User: How does a binder grip a helical surface where greasy side chains lie among both acids and arginines? The target is a halobacterial output domain-containing protein from Halobacteriales.

Target: MPVTSAEALTEFLRDRVGDHLRSVIYYDDSGGDVLYVRDDVEDEYTDEDIEQVVRDVRLEAVEKPHQESLYEHGPLNATIRCFGEAVEMHFPHDETSGTAVALDGEVFAIHNTFIGQCMDVMDD

Starting minibinder: PSEIEKKQLKLSKVAADVVIEVLEESEDEELKIRVAKRGFVTLAKYRKREKLKGLPSEFVDSFNKVLKYIFQEDFDNLLKETKKLYNILSN

This is the structural model for those sequences.
Amino acid sequence: MPVTSAEALTEFLRDRVGDHLRSVIYYDDSGGDVLYVRDDVEDEYTDEDIEQVVRDVRLEAVEKPHQESLYEHGPLNATIRCFGEAVEMHFPHDETSGTAVALDGEVFAIHNTFIGQCMDVMDD
Amino acid sequence: PSEIEKKQLKLSKVAADVVIEVLEESEDEELKIRVAKRGFVTLAKYRKREKLKGLPSEFVDSFNKVLKYIFQEDFDNLLKETKKLYNILSN
């Protein structure tokens, strides 16, 4: 599978969430390839920071079969972690490759998403 | 080996690569153990749950030593054995 799926995702996200897209990183055995990074994010992040993100999502891929076995809901297609200032999404493609996406933390509230609504309820 | 066993071998190589990098680049011993456990203990739990029996003996022997050194917090031997495991999985 070529990187074109991650490139298509990048174009979709730029159209859909605009300047709330922070970064898109494709990775494989060879390392991480930054497909998109917003200018302010680029100014604040080093190559080492990118390597640490890639290490984390590679470990998520290692954990995937255990999660699938534990919950028995079929394939784990994506993970989403919602932090105060950012949302991190990981789409594993296979054992050694995947795509990591970062968005501004308020993106789900701004776009009135279901998960944004759930989070609003819990915040009161 | 089965398709599931082939995936286990591929993921073990990914875990080894990540663990070697952390062991060599970090001085944070708690991070080293956390990363090593997250990779290798997770794979061990899956192997046990799925009762995988077709894995090469050389791999199993090295993997079990990696687990031993993780729980002993023996960082020198952990690095050496994880590198050995990576080499096994690269050939």

Model: It has to cover the nonpolar patch without stranding charges away from water. Every structure and change in binding here is a prediction, not a measurement.

User: How does binding shift, if at all, with the binder swap T42→G?

Model: Predicted binding hardly shifts. T42, on helix 2, rests against target E63 and H66. Glycine only grazes H66, and binder E50 loses its hydrogen bond to target S69, so these contacts seem dispensable. The start remains the working design.

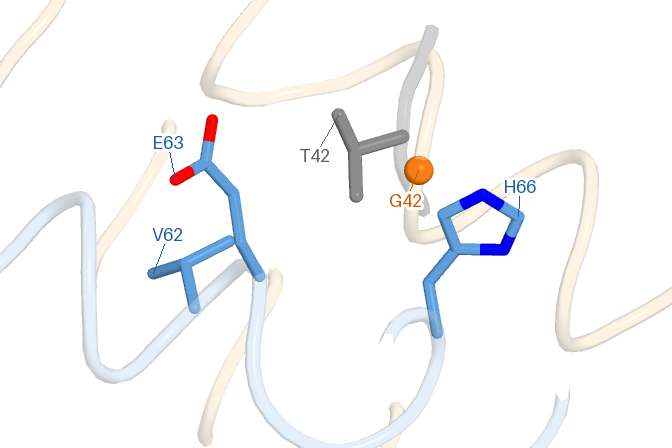
T42→G near target E63 and H66, with the old side chain gray, the new orange and target residues blue. Only one of the repeated predictions is pictured each time, with dashes for its possible hydrogen bonds; the text goes by what most predictions agree on, which may be fewer bonds.

User: Does V18→Y with E21→I reduce binding?

Model: Yes, predicted binding falls sharply. On helix 1, V18 nestles among target R55, R58 and L59, and E21 lies near target E51. Tyrosine may be too bulky, but the mutant has no reliable pose, and neither swap is isolated.

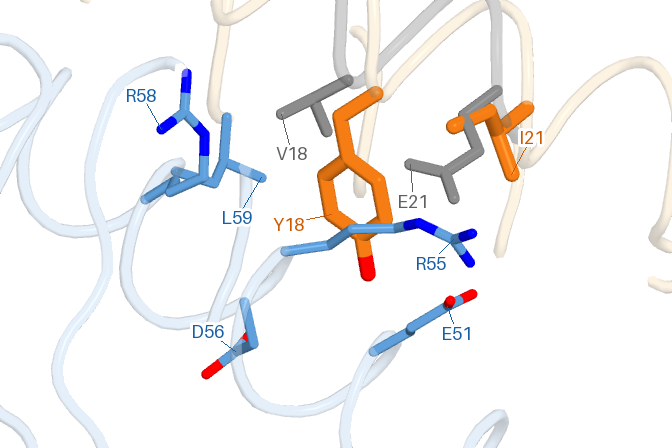
V18→Y and E21→I with target E51, R55, R58 and L59.

User: Would R38→Y outcompete the working design?

Model: No, it is expected to lose badly. R38, on helix 2, forms salt bridges with target D56 and E63 and lies against L59. No dependable pose emerges, plausibly because neutral tyrosine cannot replace that charge pairing.

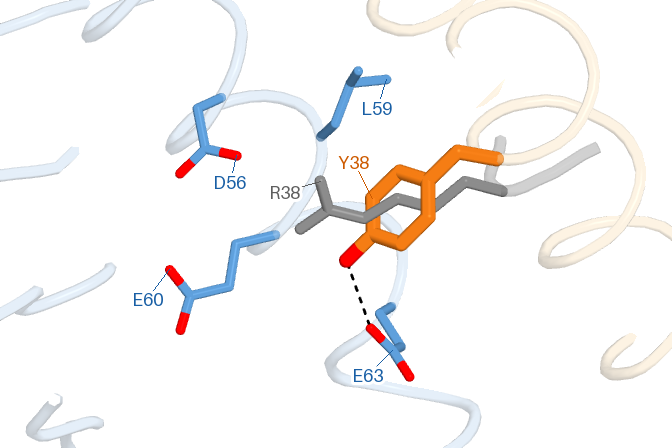
R38→Y with target D56, L59 and E63.

User: Is combining L11→W, R38→Y and T42→R an upgrade or a downgrade?

Model: A large predicted downgrade, with the pose uncertain. L11, on helix 1, normally meets target V62, P65 and E95. R38→Y is damaging alone, so this says little about the other swaps.

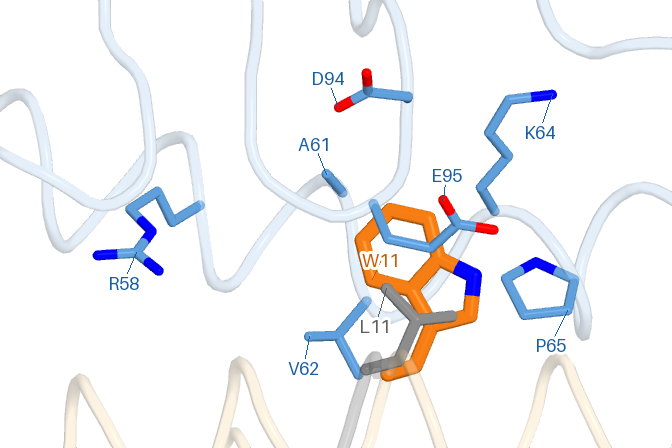
L11→W with target V62, P65 and E95.

User: D17→E, K45→R and R47→A together would impair recognition. True?

Model: True, modelled recognition suffers greatly. Binder D17, on helix 1, pairs with target R58. On helix 2, K45 leans on target H66, while R47 has no lasting partner. Two swaps preserve charge, and without a trustworthy pose the cause stays unclear.

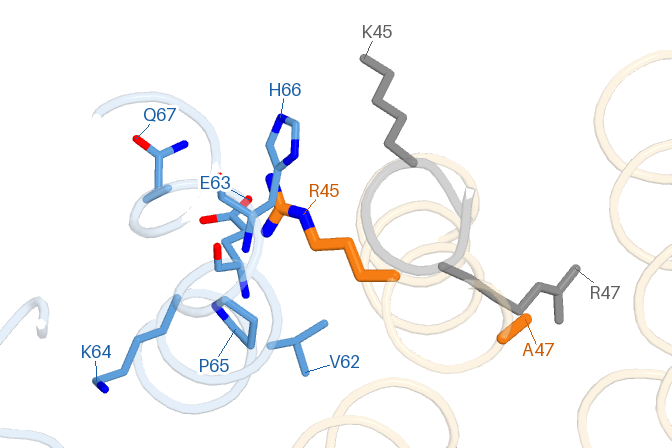
K45→R and R47→A laid onto the earlier pose, near target P65 and H66.

User: Which way does E21→N move binding, if at all?

Model: It stays about level in the prediction. Asparagine removes a negative charge near target E51 but only brushes R55. Relieving that repulsion is apparently not enough, and the working design is unchanged.

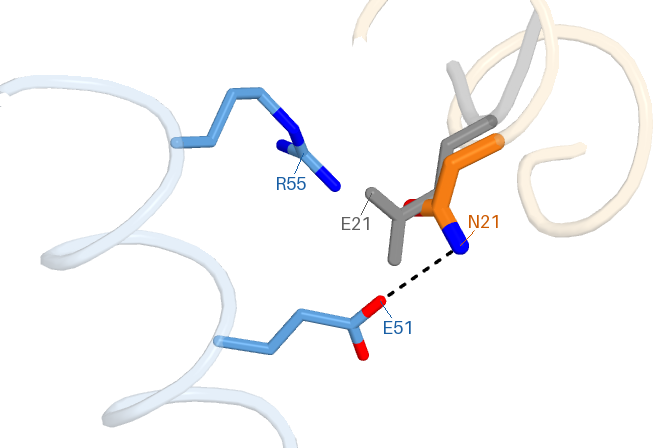
E21→N with target E51 and R55.

User: Do E21→Q, G39→W and T42→N reduce binding?

Model: Yes, computed binding drops steeply. G39, on helix 2, just reaches target L59 and V62, so tryptophan might wedge the proteins apart. With three swaps and no settled pose, that is conjecture.

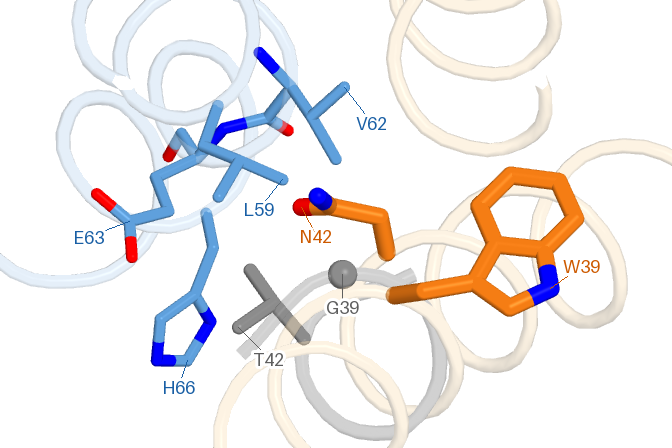
T42→N and G39→W laid onto the earlier pose, near target L59, V62 and H66.

User: Would K10→V with E21→Q outcompete the working design?

Model: Yes, by a wide predicted margin. On helix 1, valine sits against target E95 as lysine does, and binder K7 gains a salt bridge to E95. Q21 trades the repulsion from target E51 for a hydrogen bond to R55, perhaps reaching farther than asparagine can. Either swap could drive the gain, and both enter the working design.

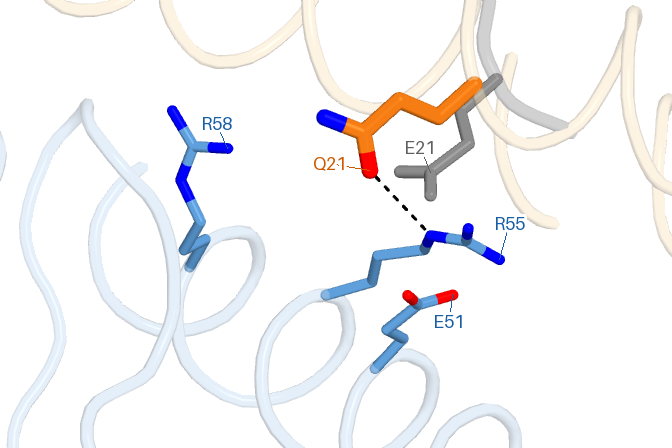
E21→Q with target E51, R55 and R58.

User: Is V35→T an upgrade or a downgrade?

Model: A predicted upgrade, and it is kept. Threonine puts a hydroxyl on a similarly shaped side chain in helix 2. Both residues merely skim target L59, so the contacts do not explain the gain.

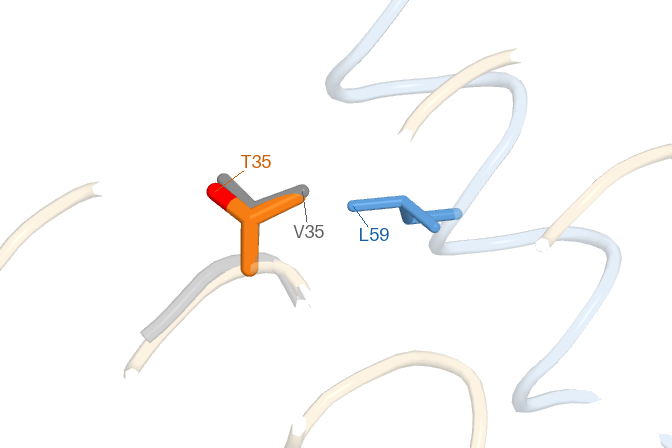
V35→T beside target L59.

User: V14→R with K45→L would impair recognition. True?

Model: True, and the predicted damage is severe. V14, on helix 1, fits against target R58 and V62, where arginine could bring crowding and repulsion. However, no clear pose emerges, and replacing binder K45 may also matter.

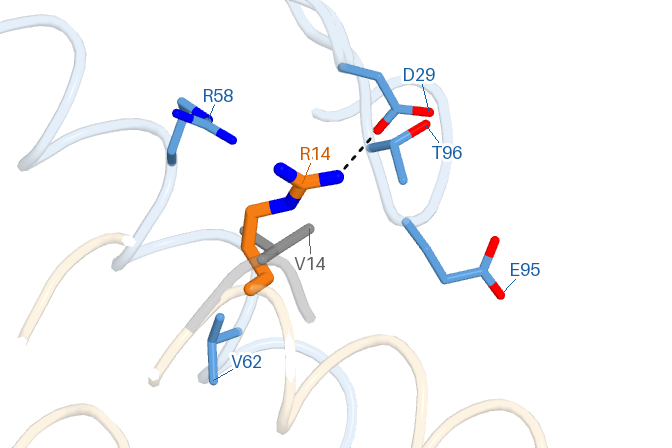
V14→R with target R58, V62 and E95.

User: Can you tell me how binding shifts with R38→N?

Model: Far downward, as modelled. Both salt bridges go, along with a hydrogen bond to the backbone of target D56, and asparagine scarcely reaches L59. Binder A15 and T42 also lose their packing against target V62 and H66, respectively, suggesting that the arginine steadies the wider interface.

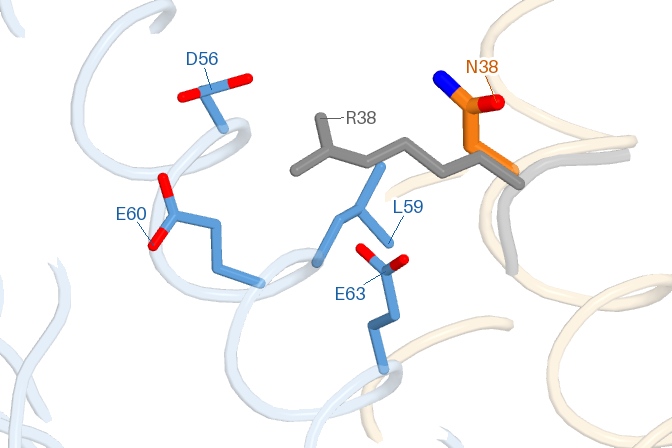
R38→N with target D56, L59 and E63.

User: Does T35→V with R38→F reduce binding?

Model: Yes, the expected loss is large, and the pose is unresolved. This mutant undoes the helpful threonine and offers target D56 and E63 an uncharged ring, so both swaps probably contribute.

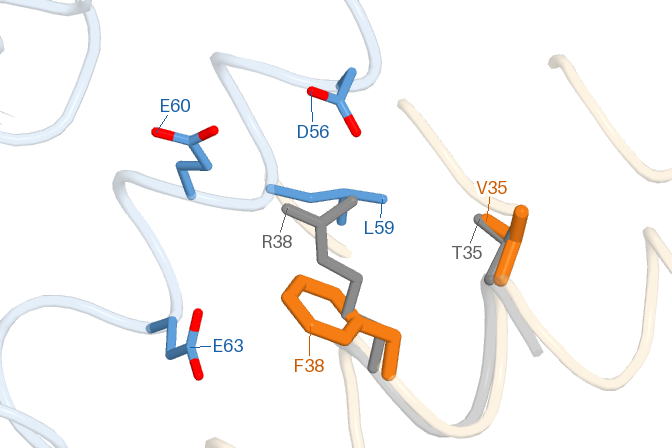
R38→F and T35→V with target D56, L59 and E63.

User: Would V18→E with Y46→R beat the working design?

Model: No, it is predicted to trail far behind. Binder E18 gains salt bridges to target R55 and R58 but leaves L59. On helix 2, Y46 covers target P65, H66 and S69, whereas arginine keeps P65 and hydrogen-bonds to S69. Binder A15 also loses target V62, and binder R49 its bond to S69. The new charge pairs may not repay the lost packing.

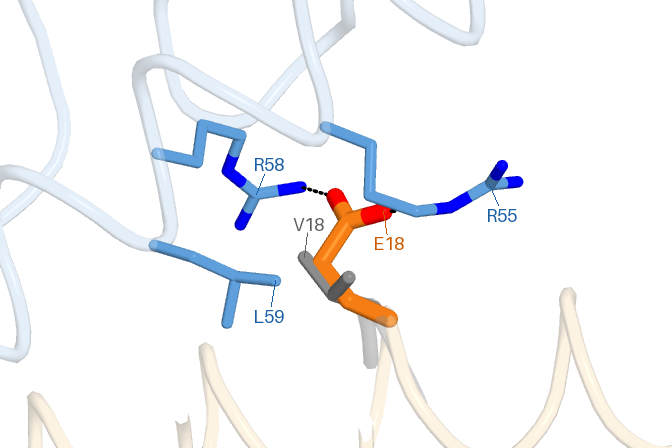
V18→E with target R55, R58 and L59.

User: For binding, is V10→H an upgrade or a downgrade?

Model: A large computed downgrade. Both side chains lie against target E95, so the contacts offer no explanation.

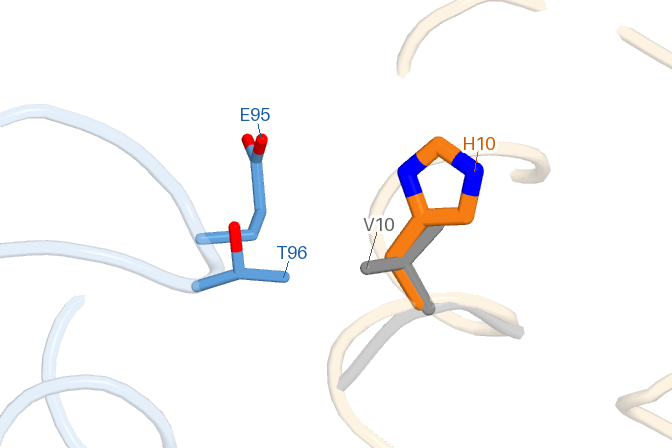
V10→H with target E95 and T96.

User: E25→D would impair recognition. True?

Model: Not true; predicted recognition stays steady. Either acid on helix 1 pairs with target R55 while sitting near the like-charged E51, so length seems unimportant. The working design keeps E25.

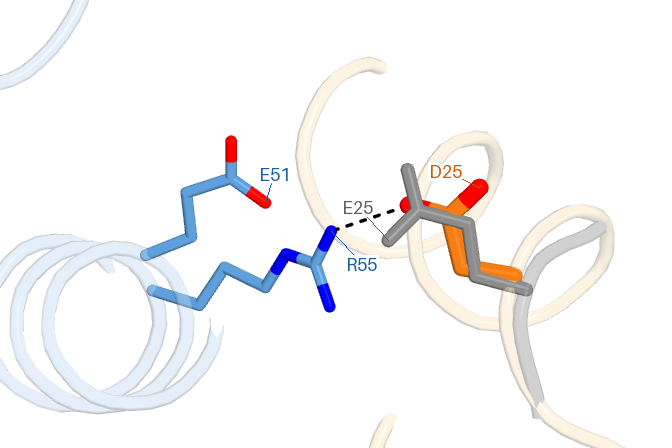
E25→D with target E51 and R55.

User: How does binding shift with Q8→V, L31→E and E50→K?

Model: It shifts upward in the prediction, and all three join the working design. Position 8, on helix 1, loses a faint touch on target P65. On helix 2, position 31 has no stable target contact either way, and K50 only glances off target S69, where glutamate makes a hydrogen bond. These contacts do not account for the gain, and no single swap can be credited.

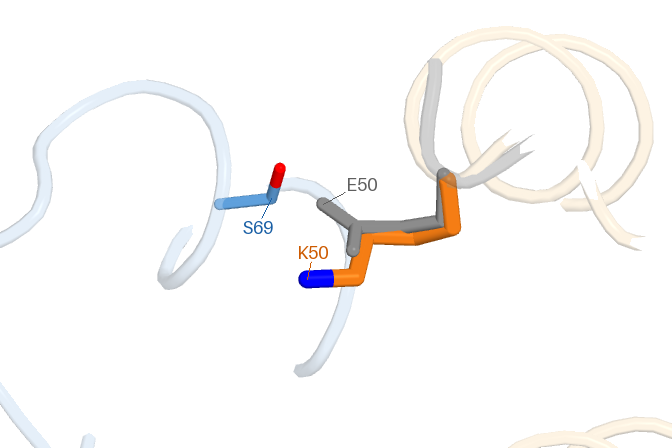
E50→K beside target S69.

User: Does E25→Q reduce binding?

Model: No, modelled binding holds. Glutamine removes the repulsion from target E51 but turns the salt bridge with R55 into a hydrogen bond. The effects may cancel, and E25 stays.

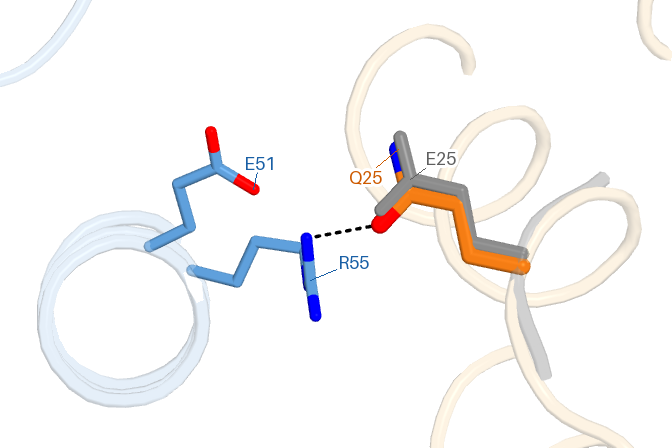
E25→Q with target E51 and R55.

User: Which design comes out best?

Model: The one carrying Q8→V, K10→V, E21→Q, L31→E, V35→T and E50→K. It is predicted to bind far better than the start, with a confidently modelled interface.

Its sequence: PSEIEKKVLVLSKVAADVVIQVLEESEDEEEKIRTAKRGFVTLAKYRKRKKLKGLPSEFVDSFNKVLKYIFQEDFDNLLKETKKLYNILSN

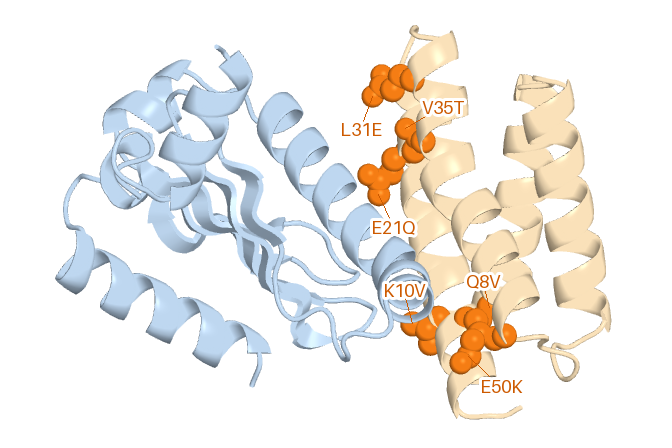
The final complex, with the target pale blue, the binder pale orange and side chains that differ from the start as orange spheres.

User: What does this target want from a binder?

Model: The predictions most clearly favor arginine at binder position 38, bridging target D56 and E63. Beside it, nonpolar binder residues L11, V14, A15, V18 and L43 cover the patch around target L59, V62 and P65, with the ring of binder Y46 extending the cover to H66 and S69. Polar partners meet the target's arginines: binder D17 for R58, and binder Q21 and E25 for R55.

The predictions also favor valine over histidine at binder position 10 and threonine over valine at 35, and they favor V8, E31 and K50 as a set. Position 25 tolerates aspartate or glutamine, and 42 tolerates glycine. They argue against neutral replacements for R38 and, less firmly because those swaps come in groups, against bulky or charged side chains at 14, 18 and 39.